Tuning a nanobody against the sulfurtransferase TusA

Our target is TusA, a small sulfur-carrying protein. The site is a mostly helical surface where aromatic and other hydrophobic side chains lie near polar and positively charged ones. The binder is a nanobody of 121 residues, numbered sequentially along its chain, as is the target.

Target sequence: MKKIFEKKRNILDLRGLYCPDVVSSLRKTMRNIKNGDIILVISDDISIKQDIQYFCNFMGHNILDYHDKYIPFRYLLKRGSSTIT

Starting nanobody: EVQLVESGGGLVQAGGSLRLSCAASGRTFSNLLMGWFRQAPGKERTFVARISHDGSSTYYADSVKGRFTISRDNAKNTVYLQMNSLKPEDTAIYYCAAADVSDDPADKLYWGQGTQVTVSS

In silico complex, binder last:
Amino acid sequence: MKKIFEKKRNILDLRGLYCPDVVSSLRKTMRNIKNGDIILVISDDISIKQDIQYFCNFMGHNILDYHDKYIPFRYLLKRGSSTIT
Amino acid sequence: EVQLVESGGGLVQAGGSLRLSCAASGRTFSNLLMGWFRQAPGKERTFVARISHDGSSTYYADSVKGRFTISRDNAKNTVYLQMNSLKPEDTAIYYCAAADVSDDPADKLYWGQGTQVTVSS
């Protein structure tokens, strides 16, 4: 019997923060969740999309969906299966 | 604290080959996930390839699969990108990237200064 996926969600809320390093925040968050877990990243700053894309492509995580046409910007990410350790 | 130095860029005709190198220093190389990105004029920097710290796993962007090969030599602290069957759309600045995968406080991505590849038709 195969269930429809139950996705675990974690939230990294970057709105209103003076945060200089999005990639470091993402790495820390990803290290503390399990492979396949879902994270929602929320931001008022369109520029973090590029950092998210670089990070996910380099580390092997998936961008499942995003909404970046109006604030708050939202990025749904999935931690990839372990290719790093 | 990680320094990355790319080399091997240049002008090459379409259909030709080129090999890029990236020498890394400042941290234990066998702890580094290594990769390549590229940025074409007027476009965003995009992923090309990555190789795991021990070389056991590689991954490529669809646009370069079968034409480009990433490899590493841990004795020389160097990652390579062998580029074959080059096309004009491969013209870009190529950036080496690194991430330390060892047990550490949250690390950032490290970038080289880039090396220009120009593919003429």
């Amino acid at each position: 019997m195969k269930k429809i996926f139950e996705k675990k969600r974690n939230i990294l809320d970057l709105r209103g923060l003076y945060c200089p390093d999005v990639v470091s925040s993402l790495r820390k968050t990803m290290r503390n969740i399990k492979n396949g877990d879902i994270i929602l990243v929320i931001s008022d700053d369109i520029s973090i999309k590029q950092d998210i894309q670089y990070f996910c492509n380099f580390m092997g995580h998936n961008i499942l969906d995003y909404h970046d046409k109006y604030i708050p910007f939202r990025y749904l990410l999935k931690r990839g299966s372990s290719t790093i350790t | 604290e990680v320094q990355l130095v790319e080399s091997g860029g240049g002008l090459v005709q379409a259909g030709g080959s080129l090999r890029l190198s990236c020498a890394a220093s400042g941290r234990t190389f066998s702890n580094l996930l290594m990769g390549w990105f590229r940025q074409a004029p007027g476009k965003e920097r995009t992923f090309v390839a990555r190789i795991s710290h021990d070389g056991s796993s590689t991954y490529y962007a669809d646009s370069v699969k079968g034409r480009f090969t990433i490899s590493r030599d841990n004795a020389k602290n160097t990652v390579y990108l062998q580029m074959n069957s080059l096309k004009p759309e491969d013209t870009a600045i190529y950036y080496c990237a690194a991430a330390d995968v060892s047990d550490d406080p949250a690390d950032k991505l490290y970038w080289g200064q880039g090396t220009q590849v120009t593919v003429s038709s």

Every structure and outcome here comes from comparing computed models, and nothing is measured.

At the start, the binder's Leu33, Phe37, Arg50, Ala97, Ala99 and Leu109 gather around the target's Phe58. The binder's framework also covers target Tyr54 and Asn57, while its CDR3 loop reaches target Val23 and Arg27. Each round edits the best design so far, which we call the reference.

We begin in the binder's CDR1, where Leu33 rests against the target's Phe58 and Met59. Is predicted binding preserved, improved or reduced by L33V? Greatly reduced. The model cannot place the variant with confidence, so we have no new contacts to trust. Valine is shorter and branches nearer the backbone, and may not span the gap.

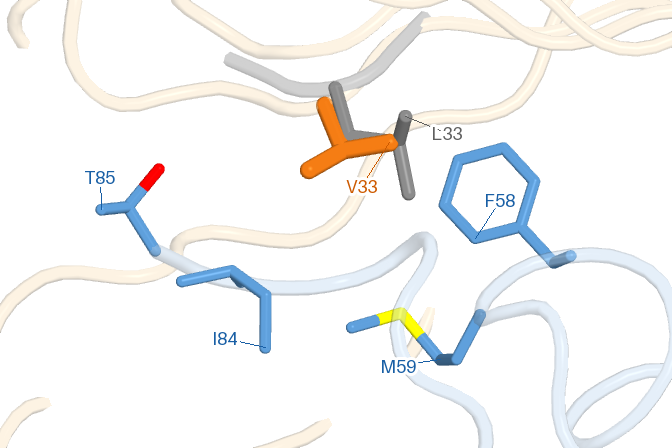
L33V near target Phe58, Met59 and Ile84, with the old side chain gray, the new one orange and the target's residues blue. Throughout, dashed lines are the polar contacts of just the one model drawn; some don't hold up in repeat predictions, and the text doesn't count them.

Would you expect L33F, which offers that same Phe58 and Met59 an aromatic ring, to loosen the binder's hold? Yes, the predicted hold is far looser, and no reliable pose emerges. Being hydrophobic is evidently not enough, and a rigid ring may be too bulky here.

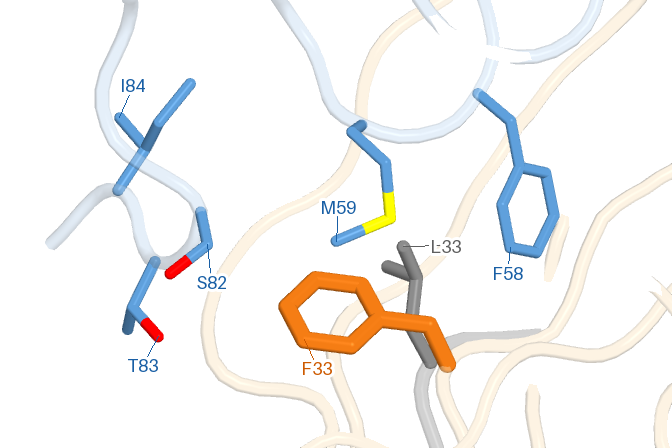
L33F beside target Phe58, Met59 and Ile84.

In CDR2, the binder's Arg50 hydrogen-bonds to the backbone of target Asn57 and lies against Phe58. Should we consider R50A a downgrade from the reference? Yes, a steep one in the prediction, with the docking left uncertain. Alanine can supply neither the bond nor the long packing surface, and either loss could matter.

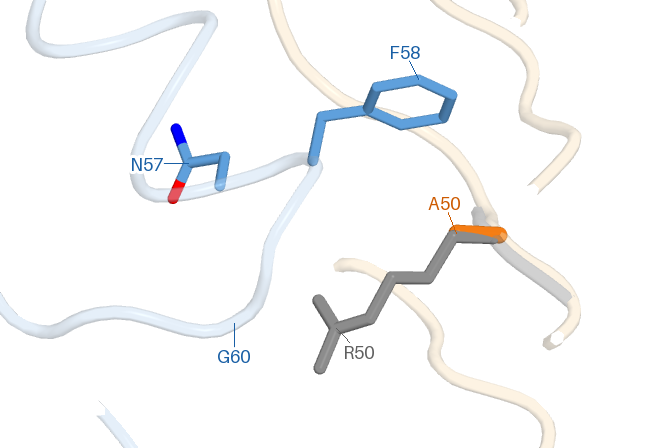
R50A laid onto the reference pose, with target Asn57, Phe58 and Gly60.

The next round shortens the binder's Leu33, the partner of Phe58 and Met59, and enlarges its CDR3 residue Ala106, which only grazes target Ser24. Does L33A+A106I help or hurt? It is predicted to hurt badly, leaving no dependable complex. Lost packing at position 33 would fit the valine result, but we cannot separate the two edits.

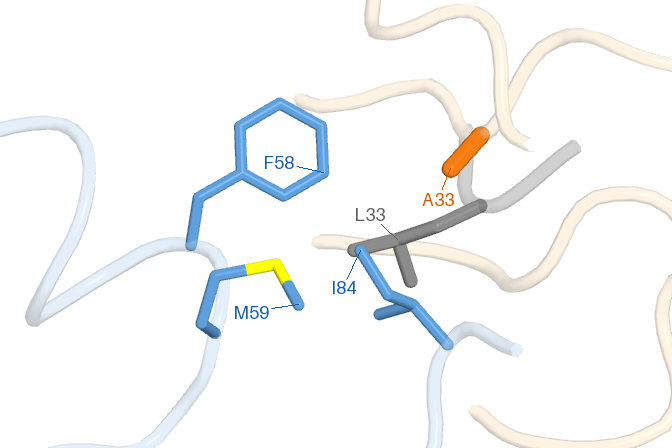
L33A, from L33A+A106I, near target Phe58, Met59 and Ile84.

Methionine is close to leucine in size, but unbranched. Is L33M good or bad for the binder's grip on Phe58 and Met59? Very bad, by computation, and again the binder finds no settled position. Leucine's shape seems to matter as well as its volume.

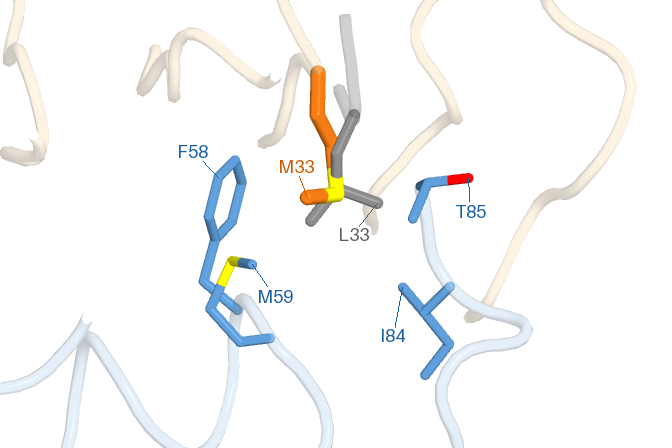
L33M beside target Phe58, Met59 and Ile84.

The binder's Leu109, in CDR3, touches the target's Val23 and Phe58. Is modelled binding preserved, improved or reduced after L109Y? Sharply reduced, with no trustworthy pose. Tyrosine brings both a ring and a hydroxyl into a greasy patch, and this round alone cannot tell us which is at fault.

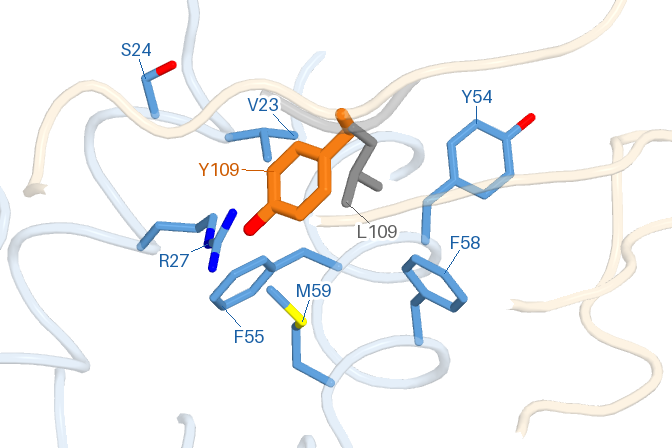
L109Y laid onto the reference pose, among target Val23, Phe55, Phe58 and Met59.

The binder's Ala99 sits against target Phe58 and Met59, while its Ala106 skims Ser24. Would you expect A99L+A106G to loosen the hold? No, the predicted hold is about the same. Leu99 keeps both contacts and adds target Arg27, Gly106 makes no lasting contact, and the binder's Arg50 moves its backbone bond from Asn57 to Phe58. There appears to be room for leucine, but the pair brings no net gain and is not carried forward.

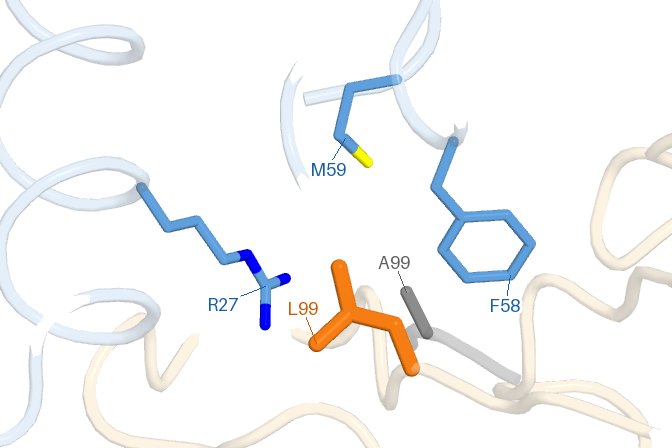
A99L, from A99L+A106G, with target Arg27, Phe58 and Met59.

Pro105 in the binder's CDR3 just brushes target Arg31. Is P105L a downgrade? Yes, a large predicted one, with no convincing placement. So light a contact does not explain that. Proline restricts the backbone, so perhaps its job is to shape the loop.

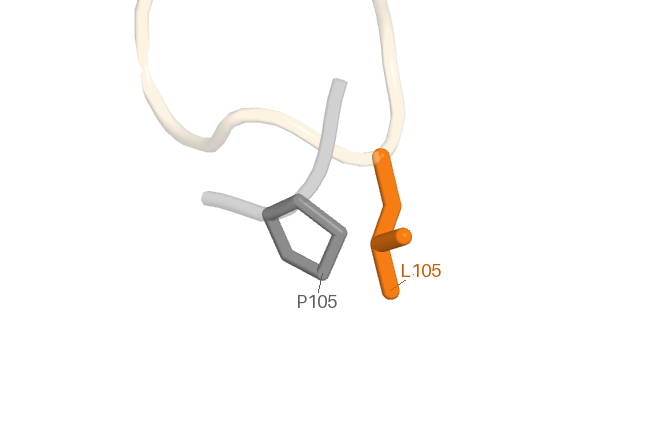
P105L, with no target residue near enough to be drawn.

Now change that proline near Arg31 together with the binder's Arg50, which bonds to Asn57 and leans on Phe58. Does R50F+P105G help or hurt? In the model it hurts severely, and the pose becomes unreliable. Phenylalanine cannot make arginine's hydrogen bond and glycine may slacken the loop, so either could be responsible.

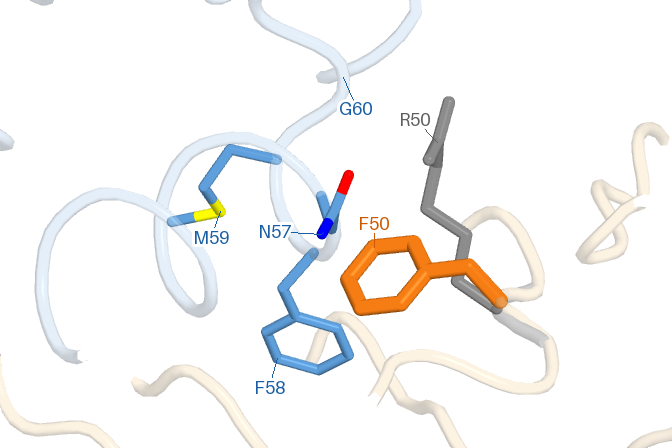
R50F, from R50F+P105G, laid onto the reference pose near target Asn57, Phe58 and Met59.

Suppose only the binder's Arg50 changes, to a hydrophobic side chain facing Asn57 and Phe58. Is R50L good or bad for binding? The prediction is very bad, with no credible docking. Leucine could in principle pack on the ring, which suggests that arginine's reach or polar tip is needed too.

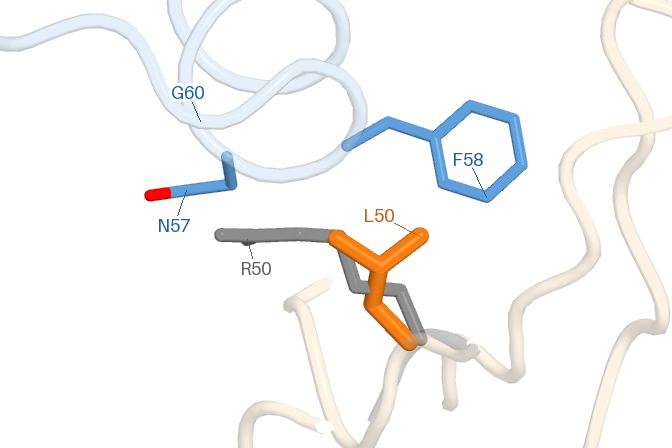
R50L laid onto the reference pose, with target Asn57, Phe58 and Gly60.

Lysine keeps a positive charge at that same spot by Asn57 and Phe58. Is computed binding preserved, improved or reduced with R50K? Heavily reduced, and the complex is again unresolved. Charge alone seems insufficient. Arginine is longer, and its flat guanidinium group can both donate hydrogen bonds and lie against a ring.

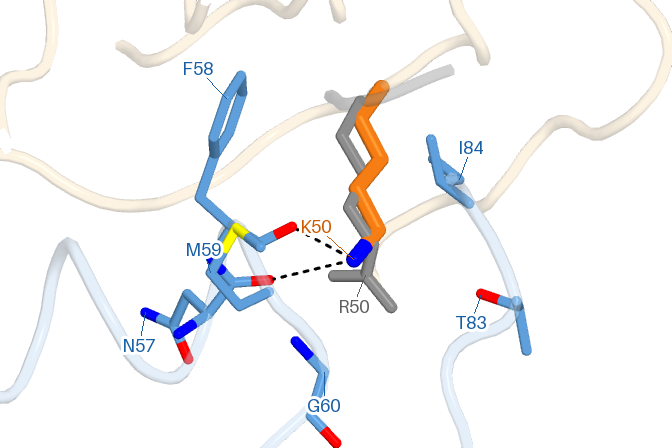
R50K near target Asn57, Phe58 and Met59.

Asp107, in the binder's CDR3, has only glancing contact with target Ser24 and Arg27. Would you expect D107A to loosen the hold? Yes, the modelled hold is much looser, with no firm pose. The slight contacts are a poor guide here. With target Arg27, Lys28 and Arg31 along this helix, a negative charge may be useful even without close packing.

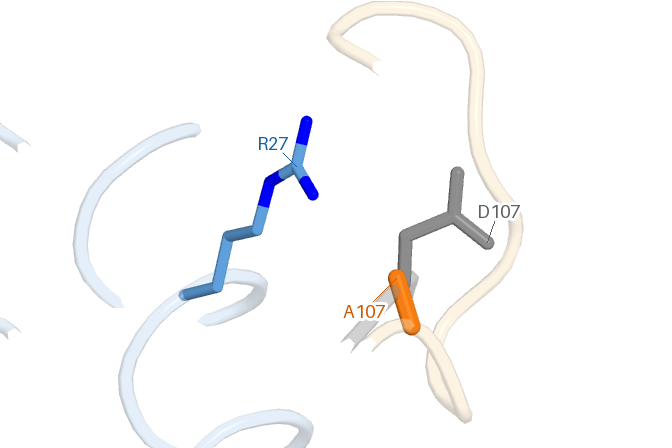
D107A beside target Arg27.

Next, tyrosines replace both that aspartate by Ser24 and Arg27 and the binder's His53, a CDR2 residue with no regular target contact. Should H53Y+D107Y count as a downgrade? Yes, a major one as predicted, and the binder's position is left in doubt. Losing the acid again is a plausible cause, though H53Y may contribute.

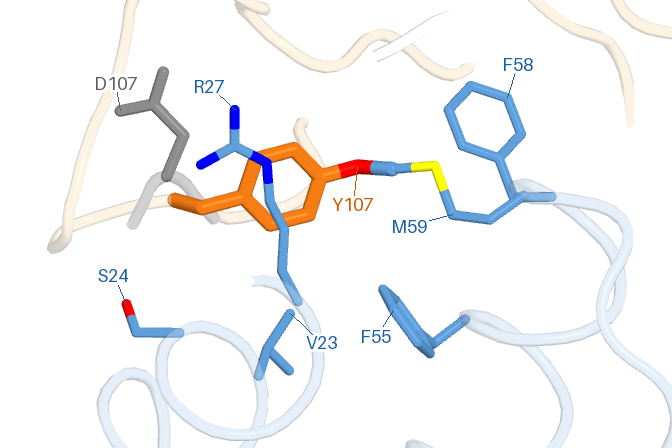
D107Y, from H53Y+D107Y, near target Val23, Ser24 and Arg27.

The binder's Val101, in CDR3, lightly meets target Arg27, and its Leu109 lies on Val23 and Phe58. Does V101P+L109Y help or hurt? It hurts the computed binding greatly, with no secure placement. L109Y does that by itself, so we learn only that this proline does not rescue it.

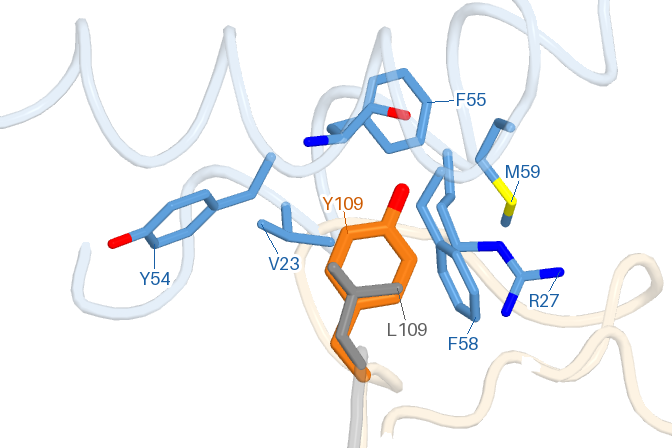
L109Y, from V101P+L109Y, laid onto the reference pose among target Val23, Phe55, Phe58 and Met59.

At the base of CDR3, the binder's Ala97 touches target Phe58, and farther along its Lys108 grazes target Asp21, Val23, Ser24 and Arg27. Is A97I+K108R good or bad for binding? Good, according to the prediction, and this design becomes the reference. Ile97 still packs against Phe58, while Arg108 only brushes Val23. Isoleucine may fill the space beside the ring more fully, but neither edit is tested alone, so the credit belongs to the pair.

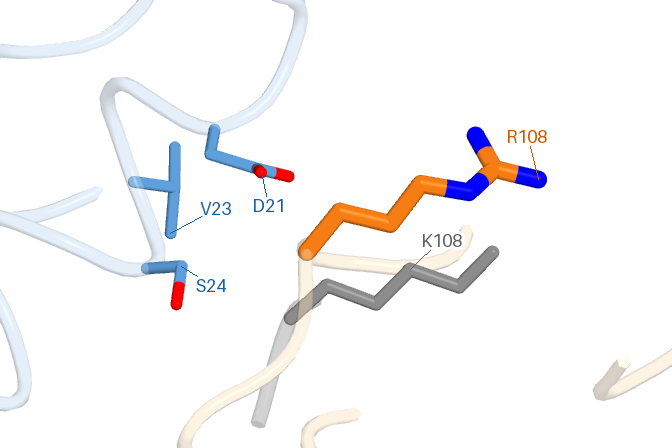
K108R, from A97I+K108R, near target Asp21, Val23 and Ser24.

In this new reference, the binder's Leu33 still lies on Phe58 and Met59. Is predicted binding preserved, improved or reduced by L33V now? Reduced, though less drastically than before, and this time a pose holds. Val33 keeps Phe58 and meets target Ile84, but gives up Met59. That exchange appears to be a poor one, so leucine stays.

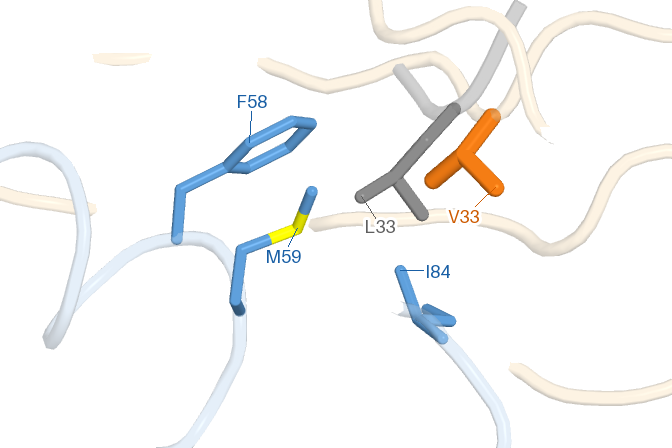
L33V in the A97I+K108R background, with target Phe58, Met59 and Ile84.

In the reference, the binder's Arg50 now both packs on Phe58 and bonds to its backbone, and its Ala106 rests on target Arg27. Would you expect R50W+A106G to loosen the hold? Yes, the predicted hold loosens greatly, and no clear pose survives. Suspicion falls on tryptophan, since every other replacement of Arg50 fares badly, but glycine also removes a side chain that now touches the target.

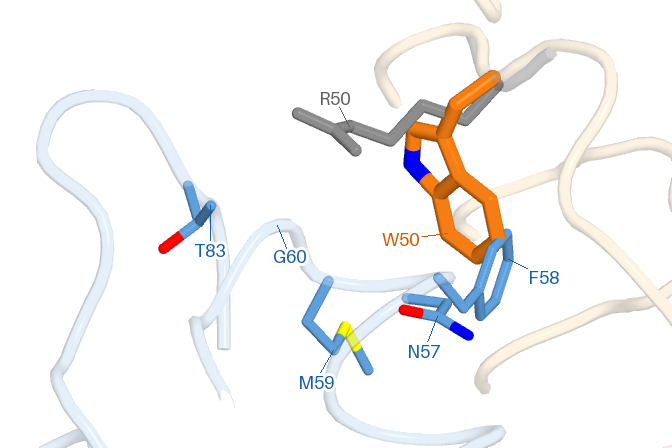
R50W, from R50W+A106G, laid onto the reference pose near target Asn57, Phe58 and Met59.

Consider an acid in place of the binder's Leu33, against Phe58 and Met59. Is L33D a downgrade from the reference? Yes, a severe one in the model, which cannot settle on a complex. Aspartate probably loses the packing and also pays to bury a charge against nonpolar side chains.

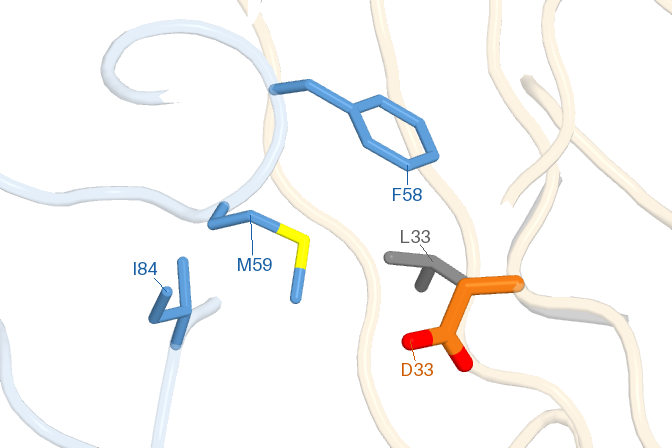
L33D near target Phe58, Met59 and Ile84.

Return to the binder's Leu109, still on target Val23 and Phe58. Does L109F help or hurt? It is predicted to help, and becomes the reference. Phe109 keeps both partners and adds target Phe55 and Met59, while the binder's Asp107 now packs against Arg27. The ring seems to fill a hydrophobic hollow between the target's helices. Tyrosine's poor showing may therefore come from its hydroxyl, although it was tried before A97I+K108R, so the comparison is imperfect.

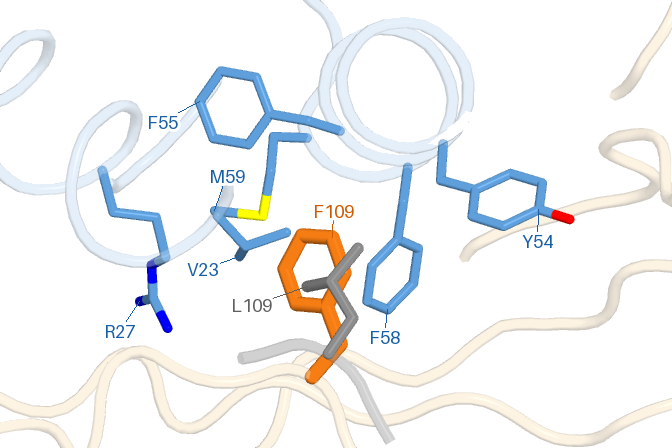
L109F among target Val23, Phe55, Phe58 and Met59.

The best design overall is thus A97I+K108R+L109F. It is predicted to bind far better than the starting nanobody, though its modelled interface carries only moderate confidence.

Final nanobody: EVQLVESGGGLVQAGGSLRLSCAASGRTFSNLLMGWFRQAPGKERTFVARISHDGSSTYYADSVKGRFTISRDNAKNTVYLQMNSLKPEDTAIYYCIAADVSDDPADRFYWGQGTQVTVSS

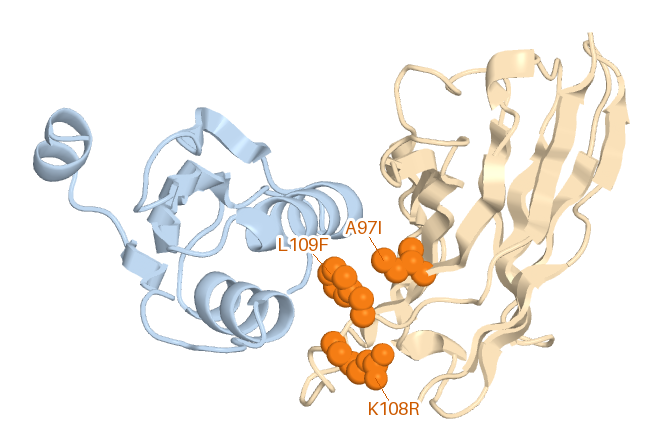
The whole final complex, with the target pale blue, the binder pale orange and the side chains that differ from the start as orange spheres.

So what does this target want? The predictions favor a close hydrophobic fit around its Phe58, with leucine at binder position 33, phenylalanine at 109 reaching Val23, Phe55 and Met59, and isoleucine at 97, supported only together with Arg108. They favor arginine at 50, which in the final model lies on Phe58 and bonds to the Asn57 backbone. The binder's Phe37, Arg45, Phe47 and Trp111 cover the target's Tyr54, Asn57 and Phe58, though no round tests them.

On the polar side, the predictions favor aspartate at binder position 107, which ends up hydrogen-bonded to target Ser24 and salt-bridged to Arg31, and which joins the binder's Asp100 and Ala106 in backbone hydrogen bonds with Arg27. They also favor keeping Pro105, perhaps for the loop's shape. They argue against smaller, bulkier, unbranched or charged side chains at 33, against even lysine at 50, against tyrosine at 109, and against assuming that a residue with little contact is free to change.